Engineer: The target is large ribosomal subunit protein uL24 from Chlamydiia: MDNKPSGSKKIRQGDTVVAIAGNSRGQIGTVQSCKGDRVIVQGLNVRKKHVKRSQEAPKGRIVEIERPIHISNLKVCVEGETTAKLKVRTNEQGHRQFVYHKDDQEVVYRSVKKPK

The starting antibody Fv, numbered sequentially along each chain, is: VH: QVQLVESGGGVVRPGRSLRLSCAASGFTFSSYRMNWVRQAPGKGLEWVAYIRAVVDLIYYRDSVKGRFTISRDDSKNTLYLQMNSLRTEDTAVYYCARLPIPVGGPVKPSLMDAVWGLGTTVTVSS VL: DIVMTQSPLSLSVTPGEPASISCRSSQSLLRSNGNTYLDWYLQKPGHSPQLLIYLVSNRASGVPDRFSGSGSGTEYTLKISRVEAEDVGVYYCMQRSHEPYTFGQGTKLEIK

Analyst: Every structure and binding effect discussed here is a computational prediction, not a measurement.

Engineer: Heavy-chain S31 in CDR-H1 rests against target E79 and T82 and hydrogen-bonds to E81 and T82. Does S31→K make a stronger binder, a weaker one, or no difference?

Analyst: A weaker one is predicted, so the starting design remains the baseline. Lysine might seem suited to the nearby glutamates, but no reliable pose emerges to explain the loss.

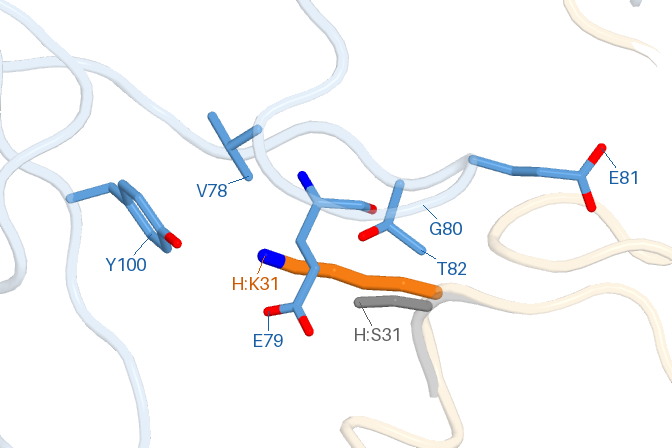
Heavy-chain S31→K overlaid on the baseline pose, with the old side chain gray, the new one orange, and target residues including E79, E81 and T82 blue. Here and below, any dashes link polar atoms that lie close in one sampled model; only those that persist from model to model count as bonds in the text.

Engineer: Heavy-chain Y32 lies against target G80. In which direction does Y32→N push binding?

Analyst: Downward, in the prediction, and the pose becomes uncertain. A broad ring may cover the exposed backbone at glycine better than a short amide can.

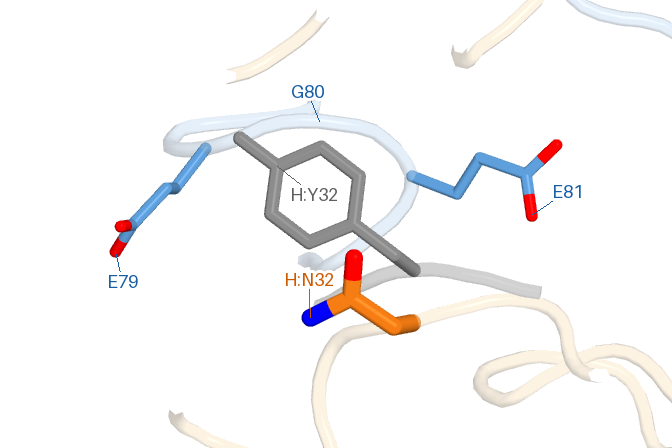
Heavy-chain Y32→N beside target E79, G80 and E81.

Engineer: Heavy-chain I101 in CDR-H3 touches target G80 and E81. Does the I101→M mutant lose affinity?

Analyst: Yes, predicted affinity falls. There is no dependable structure, but a longer side chain may be hard to fit against this target loop.

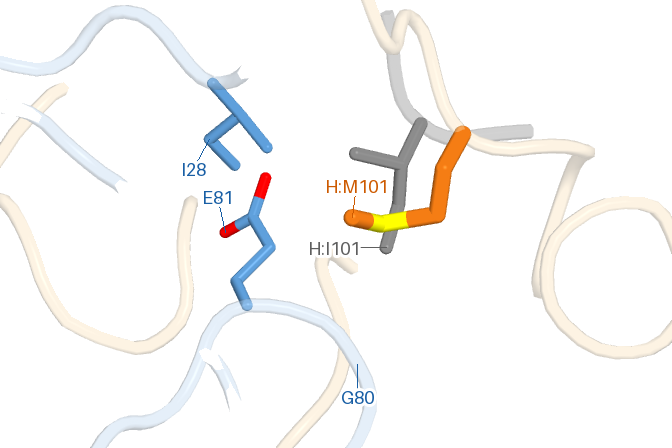
Heavy-chain I101→M with target I28, G80 and E81.

Engineer: Heavy-chain P106 leans on target T30 and hydrogen-bonds to it through its own backbone. How does P106→H alter recognition?

Analyst: Modelled recognition is about the same, so proline stays. The histidine's backbone bonds to target T30 and Q42, while packing on T30 and, elsewhere, T82 is lost. These changes may cancel.

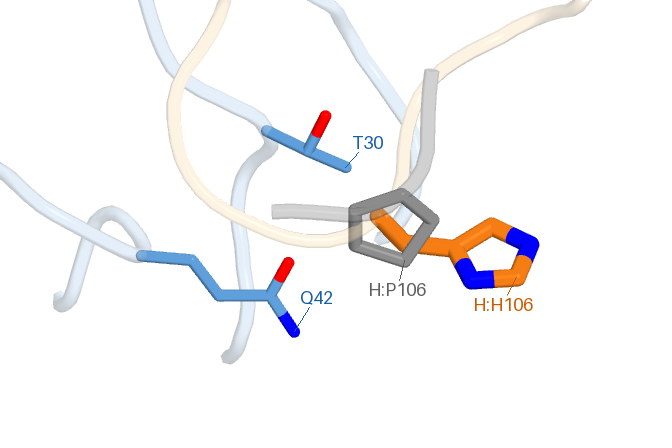
Heavy-chain P106→H near target T30 and Q42.

Engineer: Back at heavy-chain S31, beside target E79, E81 and T82, does S31→W leave binding unchanged?

Analyst: Yes, roughly, as computed, and the baseline stands. The pose shifts and tryptophan reaches target Y100 and K102, but heavy-chain T28 loses its hydrogen bonds to E79 and K102. Bulk seems tolerable here, at a neighbour's expense.

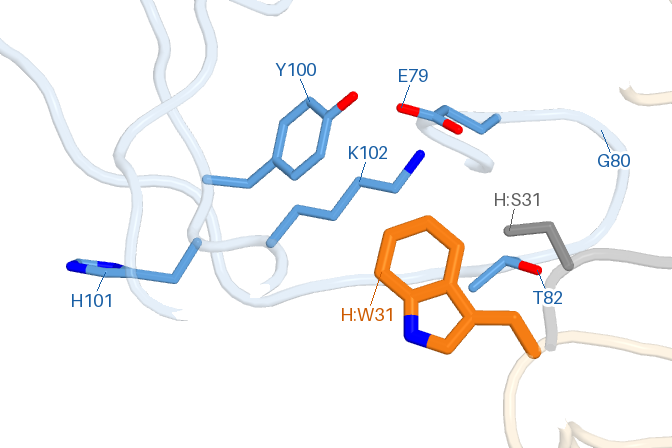
Heavy-chain S31→W among target E79, T82, Y100 and K102.

Engineer: Heavy-chain L111 in CDR-H3 contacts target G80. How does L111→I compare with the baseline?

Analyst: It is expected to underperform, and it cannot be placed with confidence. Branching closer to the backbone perhaps spoils the fit against G80.

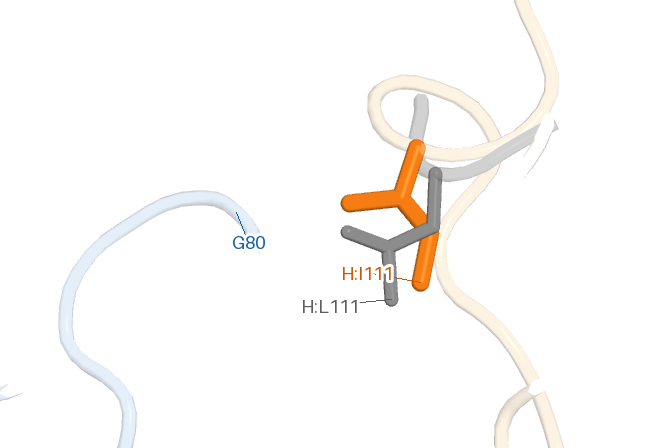
Heavy-chain L111→I next to target G80.

Engineer: Heavy-chain G105 only grazes target Q42. Is G105→Q stronger, weaker or no different?

Analyst: Weaker, by prediction, with no settled pose. CDR-H3 may need glycine's flexibility or small size here.

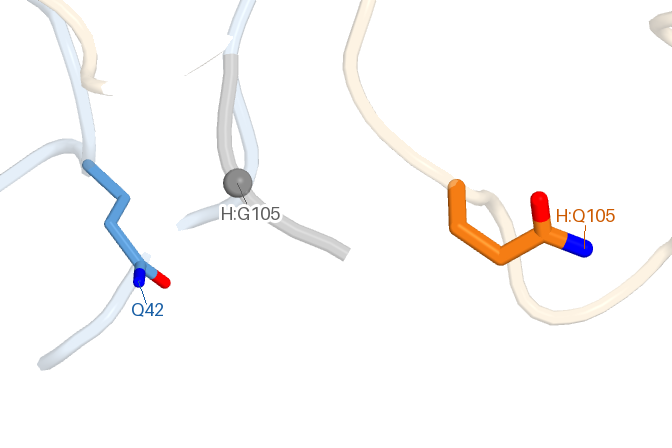
Heavy-chain G105→Q overlaid on the baseline pose near target Q42.

Engineer: This mutant combines heavy-chain S31→G and R52→Y with light-chain N33→T. S31 meets target E79, E81 and T82. R52, in CDR-H2, bonds to the target's G26 backbone and forms a salt bridge with E81, while N33, in CDR-L1, touches target G43. Which way does binding move?

Analyst: Upward, as modelled, and this becomes the baseline. Y52 packs against target V18 and E81 and bonds to the E81 backbone. G31 keeps only faint contact, and T33 still touches G43. Heavy-chain R33 gains a bond to target G26, and V55 reaches target I20 and R25. Broader packing may help, but no substitution can be credited alone.

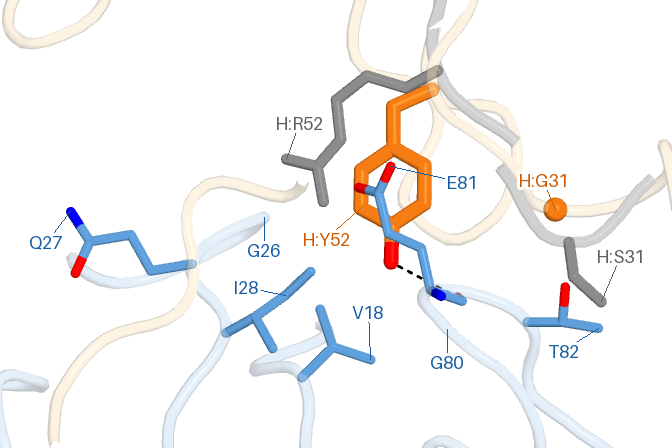
Heavy-chain R52→Y and S31→G with target V18, G26, E81 and T82.

Engineer: Heavy-chain Y52 now touches target V18 and E81, I101 touches I28, G80 and E81, and V103 touches I28. Does combining Y52→Q, I101→S and V103→I cost affinity?

Analyst: Yes, computed affinity drops, so none is kept. Q52 turns to target G26, S101 scarcely reaches E81, and I103 spreads over T16, I28 and G29. Heavy-chain G31 gains backbone bonds, but R33 loses its salt bridge to target E81. That loss or the missing ring could be responsible.

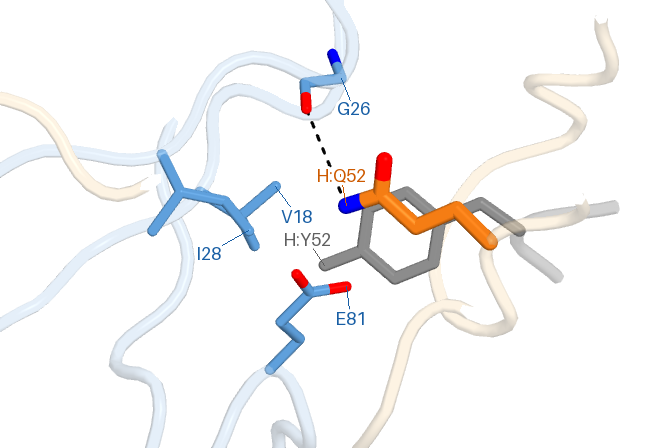
Heavy-chain Y52→Q with target V18, G26, I28 and E81.

Engineer: Heavy-chain G104 pairs backbone to backbone with target I28. What does G104→Q do to recognition?

Analyst: Predicted recognition is essentially unchanged, and glycine stays. Glutamine keeps the bond and packs against target I28, G43 and L44, but heavy-chain V103 loses its hold on I28, possibly offsetting the gain.

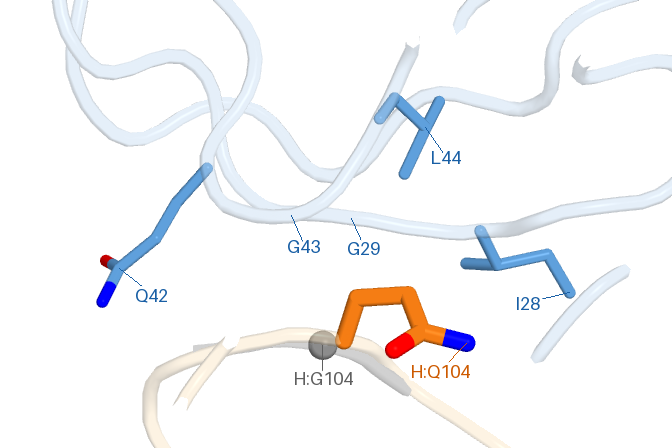
Heavy-chain G104→Q beside target I28, G43 and L44.

Engineer: Heavy-chain Y32 sits on target G80, Y52 on V18 and E81, and V54 on T83. Do Y32→H, Y52→G and V54→Y together leave binding unchanged?

Analyst: No, predicted binding falls sharply, and the baseline holds. No trustworthy pose remains. Removing both tyrosines may strip away useful packing, though V54→Y could also contribute.

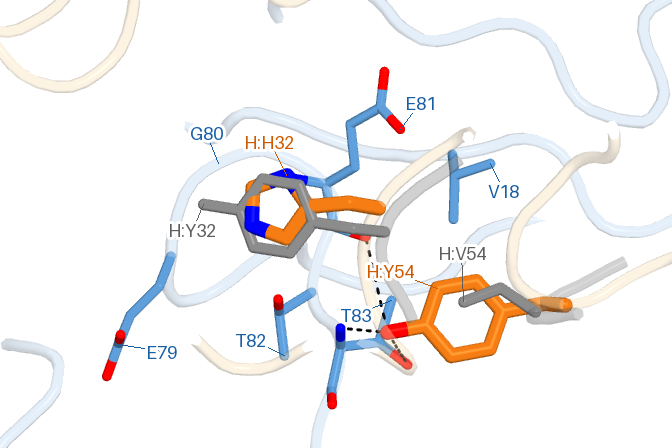
Heavy-chain V54→Y and Y32→H near target V18 and E79 through T83.

Engineer: Heavy-chain I101 still lies against target I28, G80 and E81. Evaluate I101→A against the baseline.

Analyst: It is predicted to outperform it by a wide margin and becomes the new baseline. Alanine touches only target E81. Heavy-chain P102 gains a backbone bond with target I28, K108 meets target T16, and T28 meets target T82, although some CDR-H1 contacts disappear. The smaller side chain probably lets CDR-H3 settle against the target strand.

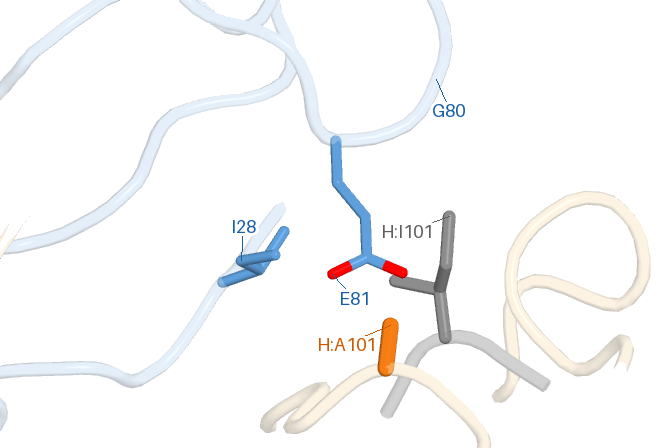
Heavy-chain I101→A with target I28, G80 and E81.

Engineer: In this baseline, heavy-chain Y52 rests on target G26. Would you class Y52→H as stronger, weaker or unchanged?

Analyst: Much weaker, in the prediction, so tyrosine stays. The pose is unresolved, but histidine's smaller, more polar ring may cover this patch poorly.

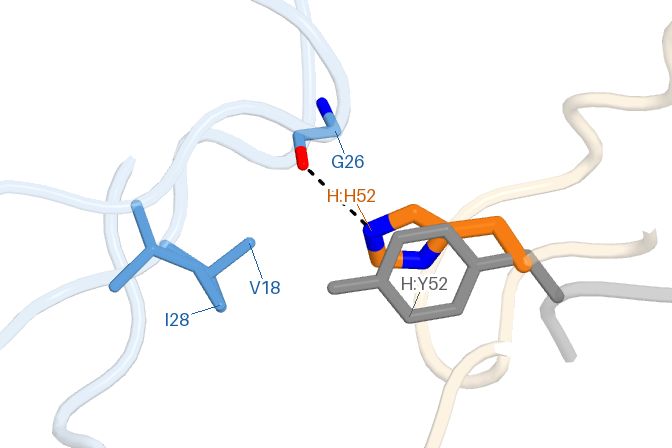
Heavy-chain Y52→H near target V18, G26 and I28.

Engineer: Heavy-chain V103 now just brushes target I28. Where does V103→M push binding?

Analyst: Upward, as computed, making this the baseline. Methionine packs against target I28 and G29, plausibly because its longer, flexible side chain spans the gap. Heavy-chain S30 and Y32 gain hydrogen bonds to target T82 and E81, while K108 gives up packing on target T16 and a bond to T30.

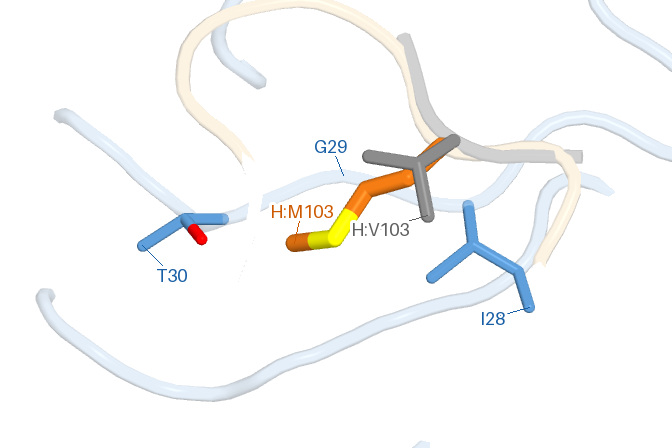
Heavy-chain V103→M along target I28, G29 and T30.

Engineer: Light-chain R31 in CDR-L1 makes only glancing contact with target Q27. Does R31→D lose affinity?

Analyst: Yes, a large loss is predicted, so arginine stays. Aspartate finds no lasting contact. Light-chain T33 reaches target Q27, but heavy-chain Y32 loses its bond to target E81, and P102 its packing on I28. The charge reversal may disturb the wider interface, since so faint a contact hardly explains the drop.

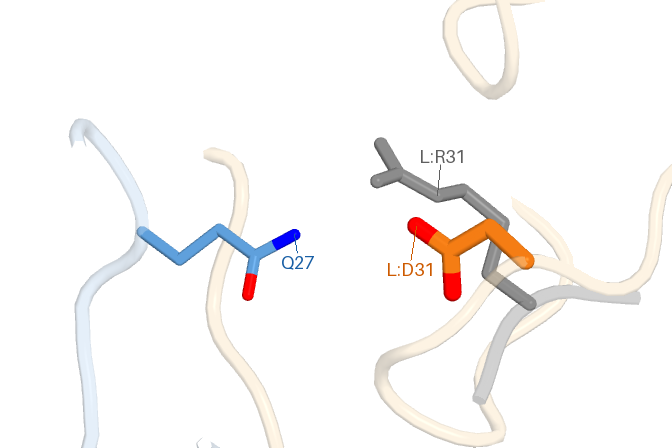
Light-chain R31→D beside target Q27.

Engineer: Heavy-chain Y52 still covers target G26. How does Y52→G alone alter recognition?

Analyst: Modelled recognition worsens greatly. Glycine makes no stable contact, and heavy-chain T28, S30 and Y32 lose bonds to the target's E81 and T82, despite new packing elsewhere on R25 and V46. The ring may brace the pose that lets CDR-H1 engage.

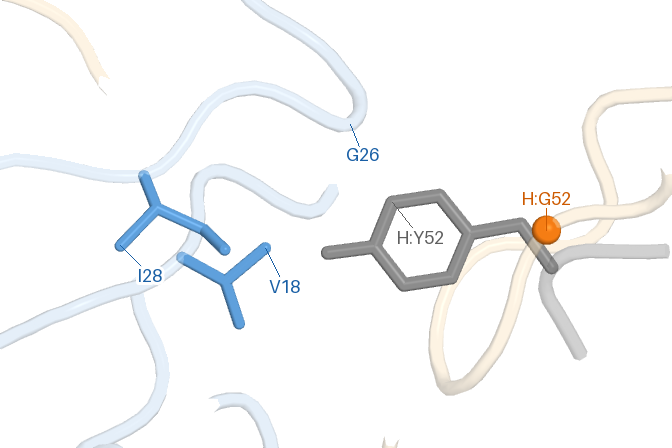
Heavy-chain Y52→G with target V18, G26 and I28.

Engineer: Which design comes out best overall?

Analyst: The one carrying heavy-chain S31→G, R52→Y, I101→A and V103→M with light-chain N33→T. It is predicted to bind far better than the start, with a confidently modelled interface: VH: QVQLVESGGGVVRPGRSLRLSCAASGFTFSGYRMNWVRQAPGKGLEWVAYIYAVVDLIYYRDSVKGRFTISRDDSKNTLYLQMNSLRTEDTAVYYCARLPAPMGGPVKPSLMDAVWGLGTTVTVSS VL: DIVMTQSPLSLSVTPGEPASISCRSSQSLLRSTGNTYLDWYLQKPGHSPQLLIYLVSNRASGVPDRFSGSGSGTEYTLKISRVEAEDVGVYYCMQRSHEPYTFGQGTKLEIK

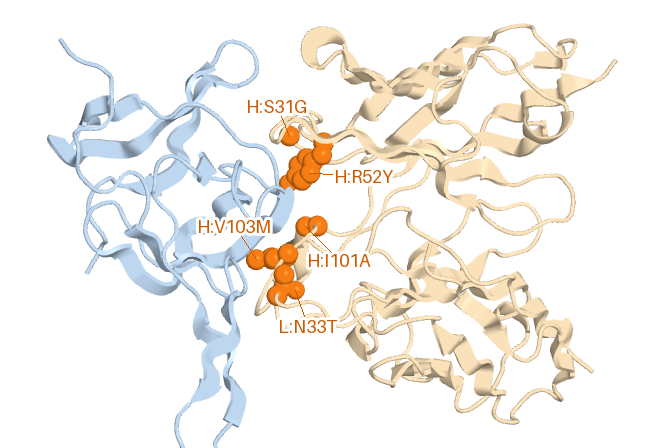
The whole final complex, with the target pale blue, the binder pale orange, and side chains that differ from the start as orange spheres.

Engineer: What does this target want from a binder?

Analyst: The predictions favor a heavy chain that pairs the backbone of P102 and G104 with target I28, hydrogen-bonds to the target's E79 to T82 loop through T28, S30 and Y32, and covers target I20, R25 and G26 with CDR-H2. Within the heavy chain, they favor tyrosine at 52, a small alanine at 101 and a long, nonpolar methionine at 103, while retaining Y32, G105 and L111.

They argue against lysine at heavy-chain 31, smaller residues in place of Y52, methionine at 101, and aspartate at light-chain 31. Extra bulk at heavy-chain 31 or 104 brings no predicted gain, apparently because its new contacts displace existing ones.